# Side-chain replacements in a minibinder against a cyclic nucleotide-binding domain

The target is a cyclic nucleotide-binding domain-containing protein from Alphaproteobacteria. The site is mostly helical, with neighbouring loops and strands contributing, and the 93-residue minibinder lays two helices against it.

Target sequence: MALDDDIRILSAVRLFESFTEEQLRLLAFGAETTSLQADHKLYREDDQADCAYIVVSGRIVLYREQDGARVPIGTAGPGTMLSELALIADTNRLTSASAEIDSEVLRLSRKMFHRILEEYPDIAVHLHQRISEDFLAMIRRIEELAPRFDD

Starting binder: RIKASRMLLLLEILANNAKVLEQFQKEVAKILKKYRRRKKKKKKKKKKKKDDDDDDDDDDDDDDDEVLEEIIKQTAIIFAKAAKLMGKFYRRR

Predicted structure:
């Protein structure tokens, strides 16, 4: 029951849309469920990231600190993946994350994900292309926004 | 309307993504080279069992090299676009 639920959640994640059922089962088998009470910190800004999270239930608040004050960046609800790039590279958390309400998340480690990429190299090539396209789209959006900045 | 602090965050995310993509490009290259090496070893073992001549395997190398060249080219294009955008925002020196 829990494994099938995890597979269903993973299948809805955009990053894994091209994964086969076998590949999703490997992800689900390696995933770890973590429960978070309201206000519990999942990770902190500048921490080294060795895993990504997928929100199963609840809501996670993303924020940064400026001059001792919390600056909200956004929220993540069920089905949202946090720090997805930590699965493929050494990176640091760009924001802090904490549970706004009681929440449940799946943890996917980079170490486990790398083993899947070694077993299925076509996934690695596909992901590079996909991430490149997303990055190009982000660049275009920033270019479109630049003339509109107040200041 | 976008505040200056939000643009700085977006540019920081952009720089981080470029760094990640470069790391991942290198990792993909390692994975493909490792996979190619295992295919060559299997090919040599199979040929040795069947017969004991001919060791031509250039076709596999060409396909993987073409994929790697495209990945490297794509990464370089994205880096150039990101650097140009960041330079536009921060003004070079």
């Amino acid at each position: 029951m829990a494994l099938d639920d995890d597979i269903r959640i993973l299948s809805a994640v955009r990053l894994f849309e091209s994964f086969t059922e076998e590949q999703l089962r490997l992800l689900a088998f390696g995933a770890e469920t973590t429960s978070l009470q309201a206000d519990h910190k999942l990770y902190r800004e500048d921490d080294q990231a060795d895993c990504a999270y997928i929100v199963v239930s609840g809501r996670i608040v993303l924020y940064r600190e400026q001059d001792g004050a919390r600056v909200p960046i956004g929220t993540a609800g069920p089905g949202t993946m946090l720090s997805e790039l930590a699965l493929i590279a050494d990176t640091n958390r760009l924001t802090s994350a904490s549970a706004e309400i009681d929440s449940e998340v799946l943890r996917l480690s980079r170490k486990m994900f790398h083993r899947i990429l070694e077993e299925y190299p076509d996934i690695a090539v596909h992901l590079h292309q996909r991430i490149s396209e997303d990055f190009l789209a982000m660049i275009r959006r920033i270019e479109e926004l630049a003339p509109r900045f107040d200041d | 309307r976008i505040k200056a602090s939000r643009m700085l965050l977006l540019l920081e995310i952009l720089a981080n993504n470029a760094k990640v993509l470069e790391q991942f490009q290198k990792e993909v290259a390692k994975i493909l080279k490792k996979y190619r090496r295992r295919k060559k070893k299997k090919k040599k073992k199979k040929k040795k069992k069947k017969d004991d001549d001919d060791d031509d395997d250039d076709d596999d190398d060409d396909d993987d090299d073409e994929v790697l060249e495209e990945i490297i080219k794509q990464t370089a294009i994205i880096f150039a676009k990101a650097a140009k955008l960041m330079g536009k925002f921060y003004r070079r020196r």

All structures and binding changes here are computed, with nothing measured. Each step makes its replacements in the running best, initially the starting binder, and is compared with it.

## Step 1: L10A+R38K

Against the target, the L10A+R38K variant is predicted to perform on par with the running best. In the binder's first helix, Ala10 still reaches target Ile142, as the larger leucine does. Binder Arg38 only grazes target Glu118, so lysine has little to lose there. Neither replacement is kept.

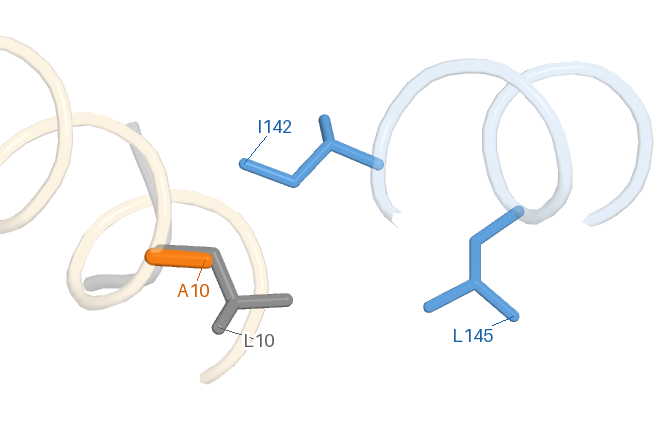
L10A beside target Ile142 and Leu145, with the old side chain gray, the new one orange and target residues blue. In every panel, a dashed line is a polar contact in that particular model; the text counts only contacts that most of the models share.

## Step 2: R1Y+I2V+A4T

As for R1Y+I2V+A4T, the binder ends up with about the same predicted binding. These N-terminal positions offer only a faint touch from binder Ile2 to target Leu145, and none of the new residues holds a stable contact. The running best stands.

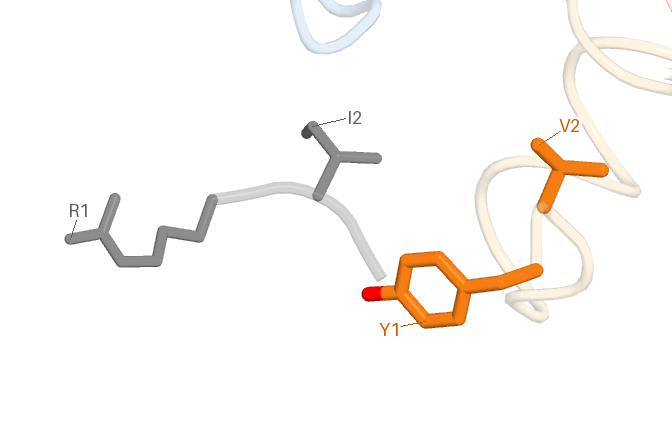
R1Y and I2V, with the old binder laid onto the new pose and no target residue close enough to draw.

## Step 3: L10I+I31L

When it comes to L10I+I31L, modelled binding stays roughly where it was. Binder Ile10 keeps target Ile142 and adds Phe149, while binder Leu31, further along the first helix, keeps target Leu117 and Glu118 but loses Pro121. These swaps preserve size and hydrophobicity, and their effects may cancel. Neither is adopted.

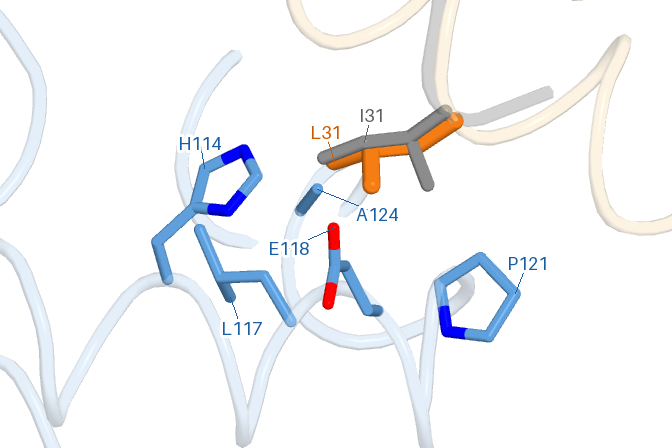
I31L near target Leu117, Glu118 and Pro121.

## Step 4: R1H+F24V

With R1H+F24V, the binder's predicted hold is looser, and the pair is dropped. Binder Phe24, midway along the first helix, nestles among target Ile88, Leu117, Ala124, Leu127, His128 and Ile131. Valine no longer reaches Leu117, Ala124 or Leu127. Since binder His1 merely brushes target Arg148, an underfilled pocket is the likelier cause.

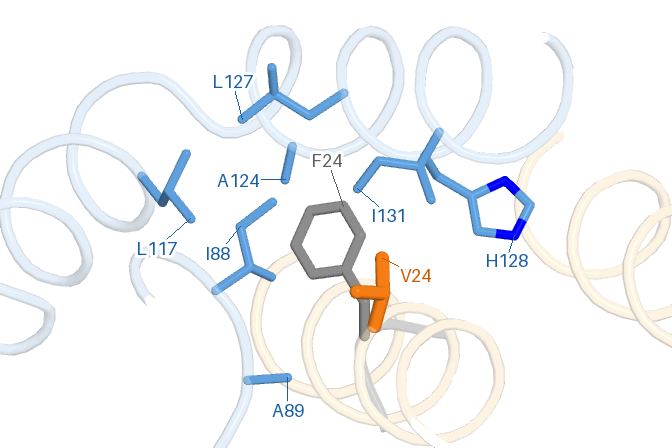
F24V among target Ile88, Leu117, Ala124, Leu127, His128 and Ile131.

## Step 5: L9F+Q74I

Incorporating L9F+Q74I is expected to boost affinity. Binder Phe9 meets the same target strand residues as leucine, Arg64 and Ile73, but offers them a broad, flat ring. In the second helix, binder Ile74 trades glutamine's contact with target Ser132 for light touches on His128, Ser132 and Leu136. Added hydrophobic surface at either position could explain the gain. Both enter the running best.

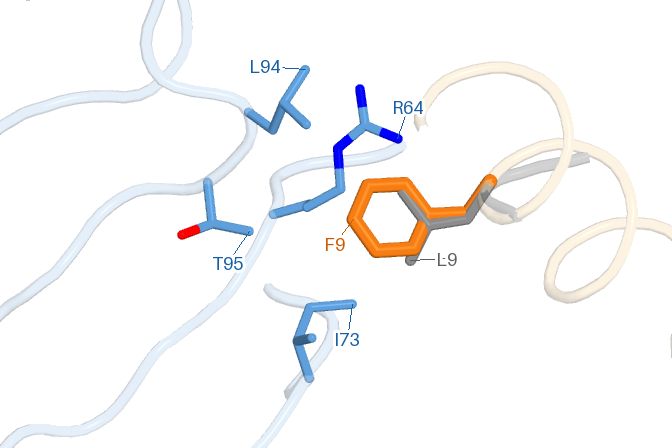
L9F beside target Arg64 and Ile73.

## Step 6: L21I+F24Y+Y35R

In this binder, L21I+F24Y+Y35R boosts predicted binding. Binder Ile21 retains target His128 and adds Ile131 and Phe135. Binder Tyr24 preserves the ring's contacts and hydrogen-bonds to the backbone of target Ala124. Binder Arg35 stays against target Pro121 and adds a salt bridge to Asp122, which tyrosine cannot make. Any of these could contribute, and all carry forward.

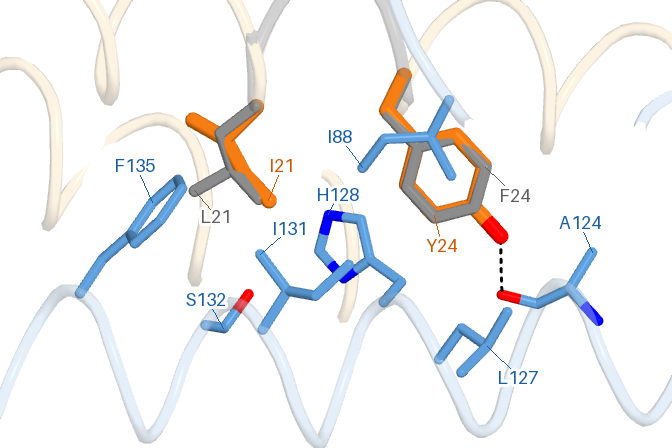
F24Y and L21I with target Ala124, His128, Ile131 and Phe135.

## Step 7: Y24F+K33R

The Y24F+K33R variant performs about as well as the running best in the prediction. Binder Phe24 fills the same pocket without the hydrogen bond to target Ala124, and neither residue at binder position 33 engages the target. The ring therefore seems to matter more than its hydroxyl. Tyr24 and Lys33 stay.

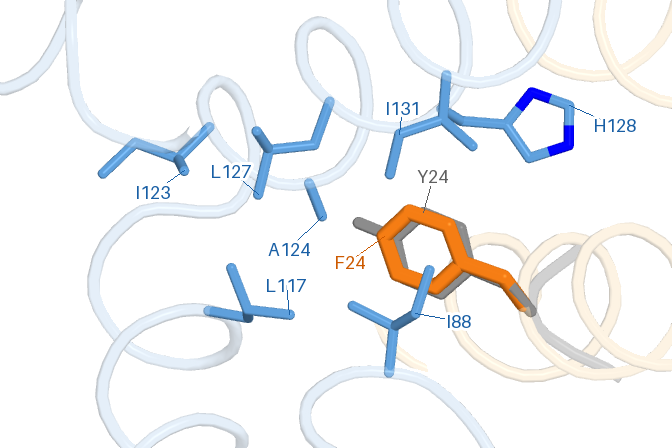
Y24F among target Ile88, Leu117, Ala124, Leu127 and His128.

## Step 8: I2E+I71L+I78K

As for I2E+I71L+I78K, the modelled binder ends up binding far worse. Binder Glu2 gives up target Leu145, while binder Leu71 retains target Val125 and His128 and adds Gln129. In the second helix, binder Ile78 rests on target Ser132 and Leu136, whereas lysine lies against Phe135 and Leu136. A charge on that greasy surface is my main suspect, though it is not tested alone. The set is discarded.

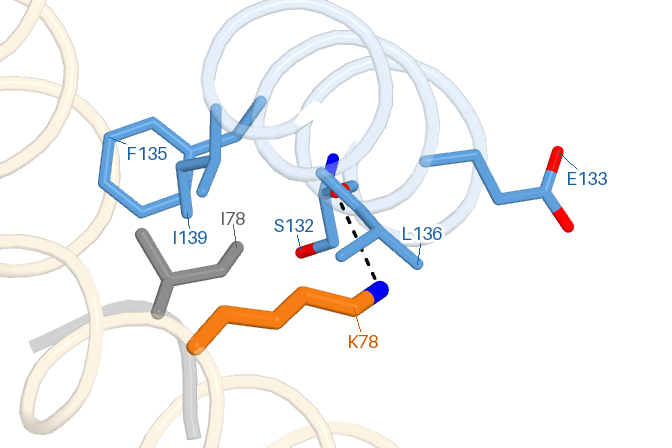
I78K near target Ser132, Phe135 and Leu136.

## Step 9: M7I+Q23F+I31D

With M7I+Q23F+I31D, computed binding gets much worse, and the binder cannot be placed reliably. In the running best, binder Met7 skims target Ile142 and Ala146, binder Gln23 hydrogen-bonds to the backbone of target Asp90, and binder Ile31 covers target Leu117, Glu118 and Pro121. Phenylalanine cannot supply that bond, and aspartate would put a negative charge beside Glu118. Either could be costly, and nothing is kept.

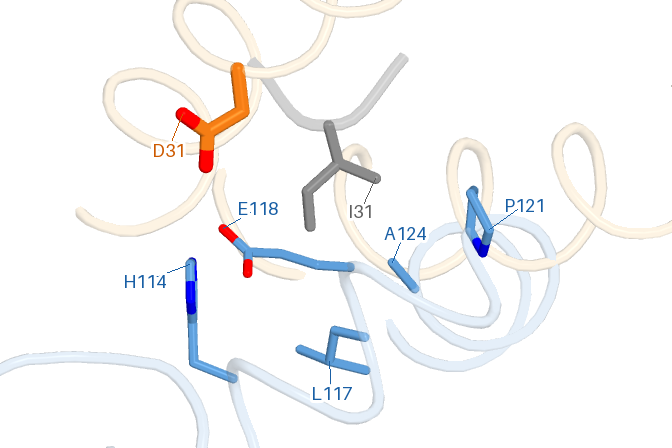
I31D laid onto the earlier design's pose, near target Leu117, Glu118 and Pro121.

## Step 10: R1H+K81A

The change R1H+K81A loosens the predicted hold. Binder Lys81, in the second helix, lies across target Leu136 and Ile139, presumably using its long hydrocarbon stem. Alanine only just reaches Ile139. Binder His1 again has just a glancing contact with target Arg148, so the lost stem is the more plausible explanation. The running best stands.

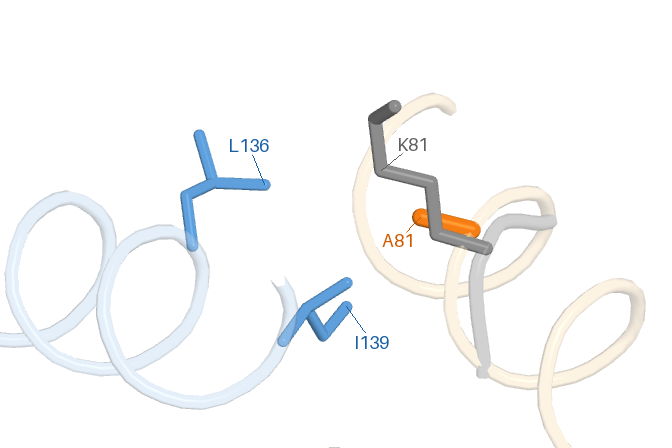
K81A beside target Leu136 and Ile139.

## Step 11: V20Y+Q25L+L85Q

Incorporating V20Y+Q25L+L85Q is predicted to reduce affinity sharply, leaving no trustworthy bound structure. Binder Val20 sits among target Leu85, Ile88, Ala89 and Phe135, where tyrosine may be too bulky. The binder's own Leu85 leans on target Ile142 and Glu143, and glutamine would make that contact more polar. Binder Gln25 hardly meets target His128. The causes cannot be separated, and all three replacements are dropped.

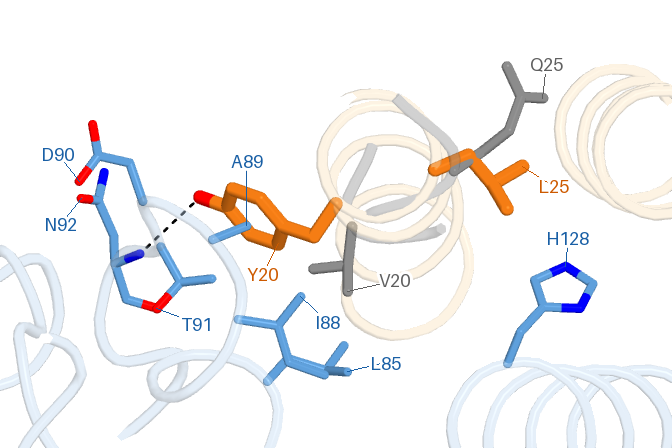
V20Y and Q25L near target Leu85, Ile88, Ala89 and His128.

## Step 12: F9M+V20N

In this binder, F9M+V20N greatly reduces modelled binding. Binder Met9 keeps target Arg64 and Ile73 and adds Gln66 and Val71. Binder Asn20 leaves valine's hydrophobic pocket, meeting target Thr91 and hydrogen-bonding to the backbone of Asn92 instead. That bond probably cannot repay the lost nonpolar contact, though removing the ring at position 9 may also hurt. Neither is retained.

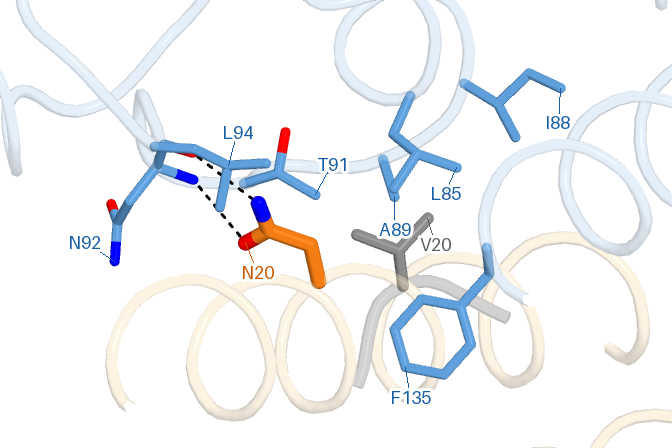
V20N with target Leu85, Ile88, Ala89, Thr91, Asn92 and Phe135.

## Step 13: R6L+M7I+I31L

Against the target, R6L+M7I+I31L is predicted to perform worse than the running best. Binder Leu6 removes a like-charge pairing with target Arg141 but makes no lasting contact. Binder Ile7 shifts from target Ile142 and Ala146 to Phe149, and binder Leu31 again loses target Pro121. Since I31L is tolerated in step 3, the contacts do not clearly explain the decline. The set is dropped.

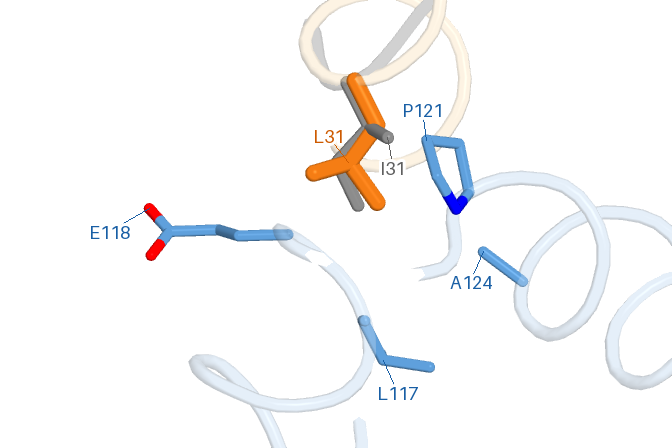
I31L beside target Leu117, Glu118 and Pro121.

## Step 14: F9L+N17L+L32R

As for F9L+N17L+L32R, predicted binding ends up far weaker, with no dependable placement of the binder. Leu9 is already present in the starting binder, so that reversion seems an insufficient explanation. Binder Asn17 lies against target Phe135, and binder Leu32 against target Val125. Arginine would bring charge to the latter nonpolar contact, but N17L could also be responsible. None carries forward.

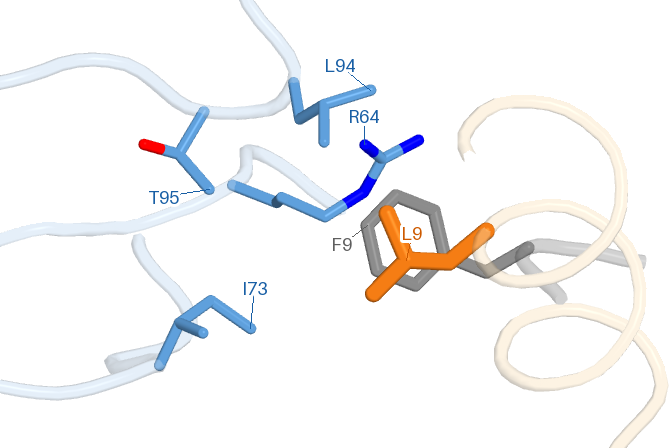
F9L near target Arg64 and Ile73.

## Step 15: R1H+M7L

When it comes to R1H+M7L, computed binding stays about level. Binder His1 picks up target Asp151, and binder Leu7 exchanges methionine's slight contacts with target Ile142 and Ala146 for Phe149. This suggests R1H is fairly harmless, which supports suspecting its partners in steps 4 and 10. The running best is unchanged.

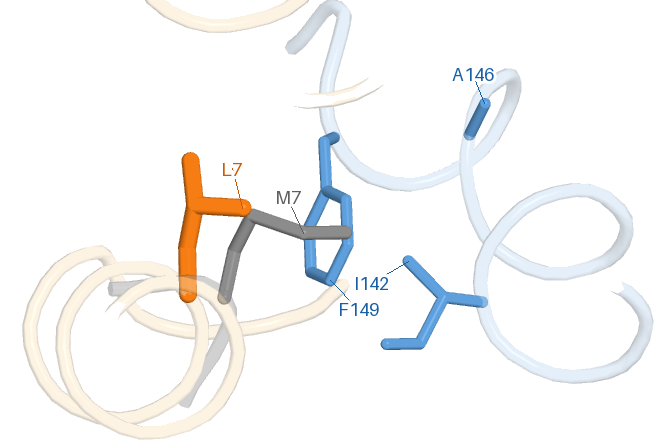
M7L near target Ile142, Ala146 and Phe149.

## Step 16: R6P+Q23N+K81E

With R6P+Q23N+K81E, the expected hold is much looser. Binder Pro6 has no stable target contact and may disturb the first helix. Binder Asn23, shorter than glutamine, loses the hydrogen bond to target Asp90's backbone and only brushes that loop. Binder Glu81 keeps target Leu136 but loses Ile139. Each is a plausible liability, and none is kept.

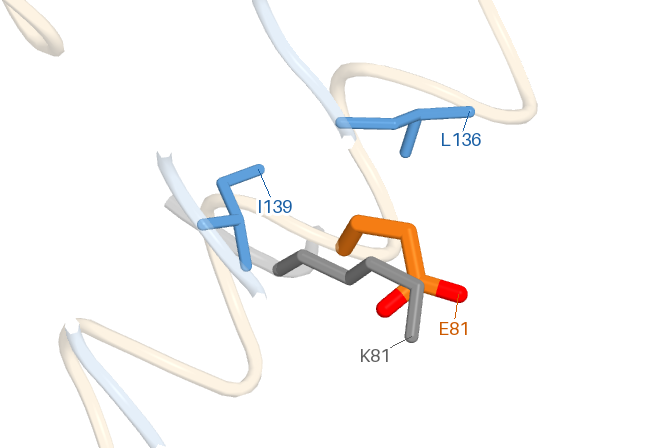
K81E beside target Leu136 and Ile139.

## The resulting design

The best design overall comes from step 6 and carries L9F+L21I+F24Y+Y35R+Q74I. It is predicted to bind better than the starting binder, with a confidently modelled interface.

Final binder: RIKASRMLFLLEILANNAKVIEQYQKEVAKILKKRRRRKKKKKKKKKKKKDDDDDDDDDDDDDDDEVLEEIIKITAIIFAKAAKLMGKFYRRR

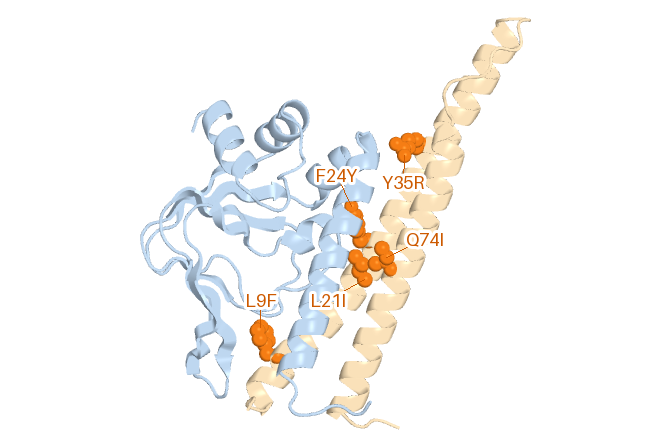
The final complex, with the target pale blue, the binder pale orange and side chains that differ from the start as orange spheres.

## What this target wants

The predictions favor a largely hydrophobic binder face with polar contacts at its edges. Binder position 24 wants an aromatic ring, either phenylalanine or tyrosine, in the pocket lined by target Ile88, Leu117 and Leu127. Position 20 appears to suit a compact nonpolar residue such as valine, and positions 31, 32, 78 and 85 carry aliphatic contacts worth preserving.

The favored design also has binder Phe9 against target Arg64 and Ile73, Ile21 and Ile74 along the target helix bearing His128 and Ser132, and Arg35 paired with target Asp122. These arrive in groups, so their individual value is uncertain. Binder Gln23, reaching the target's Asp90 backbone, and Lys81, spanning target Leu136 and Ile139, both seem to benefit from their length.

The predictions argue against shrinking binder positions 24 or 81 and, more tentatively, against bulk or polarity at 20, charge at 31, 32 or 78, and proline at 6. The binder's N-terminal residues and conservative swaps at 33 and 38 show room for variation, but little sign of gain.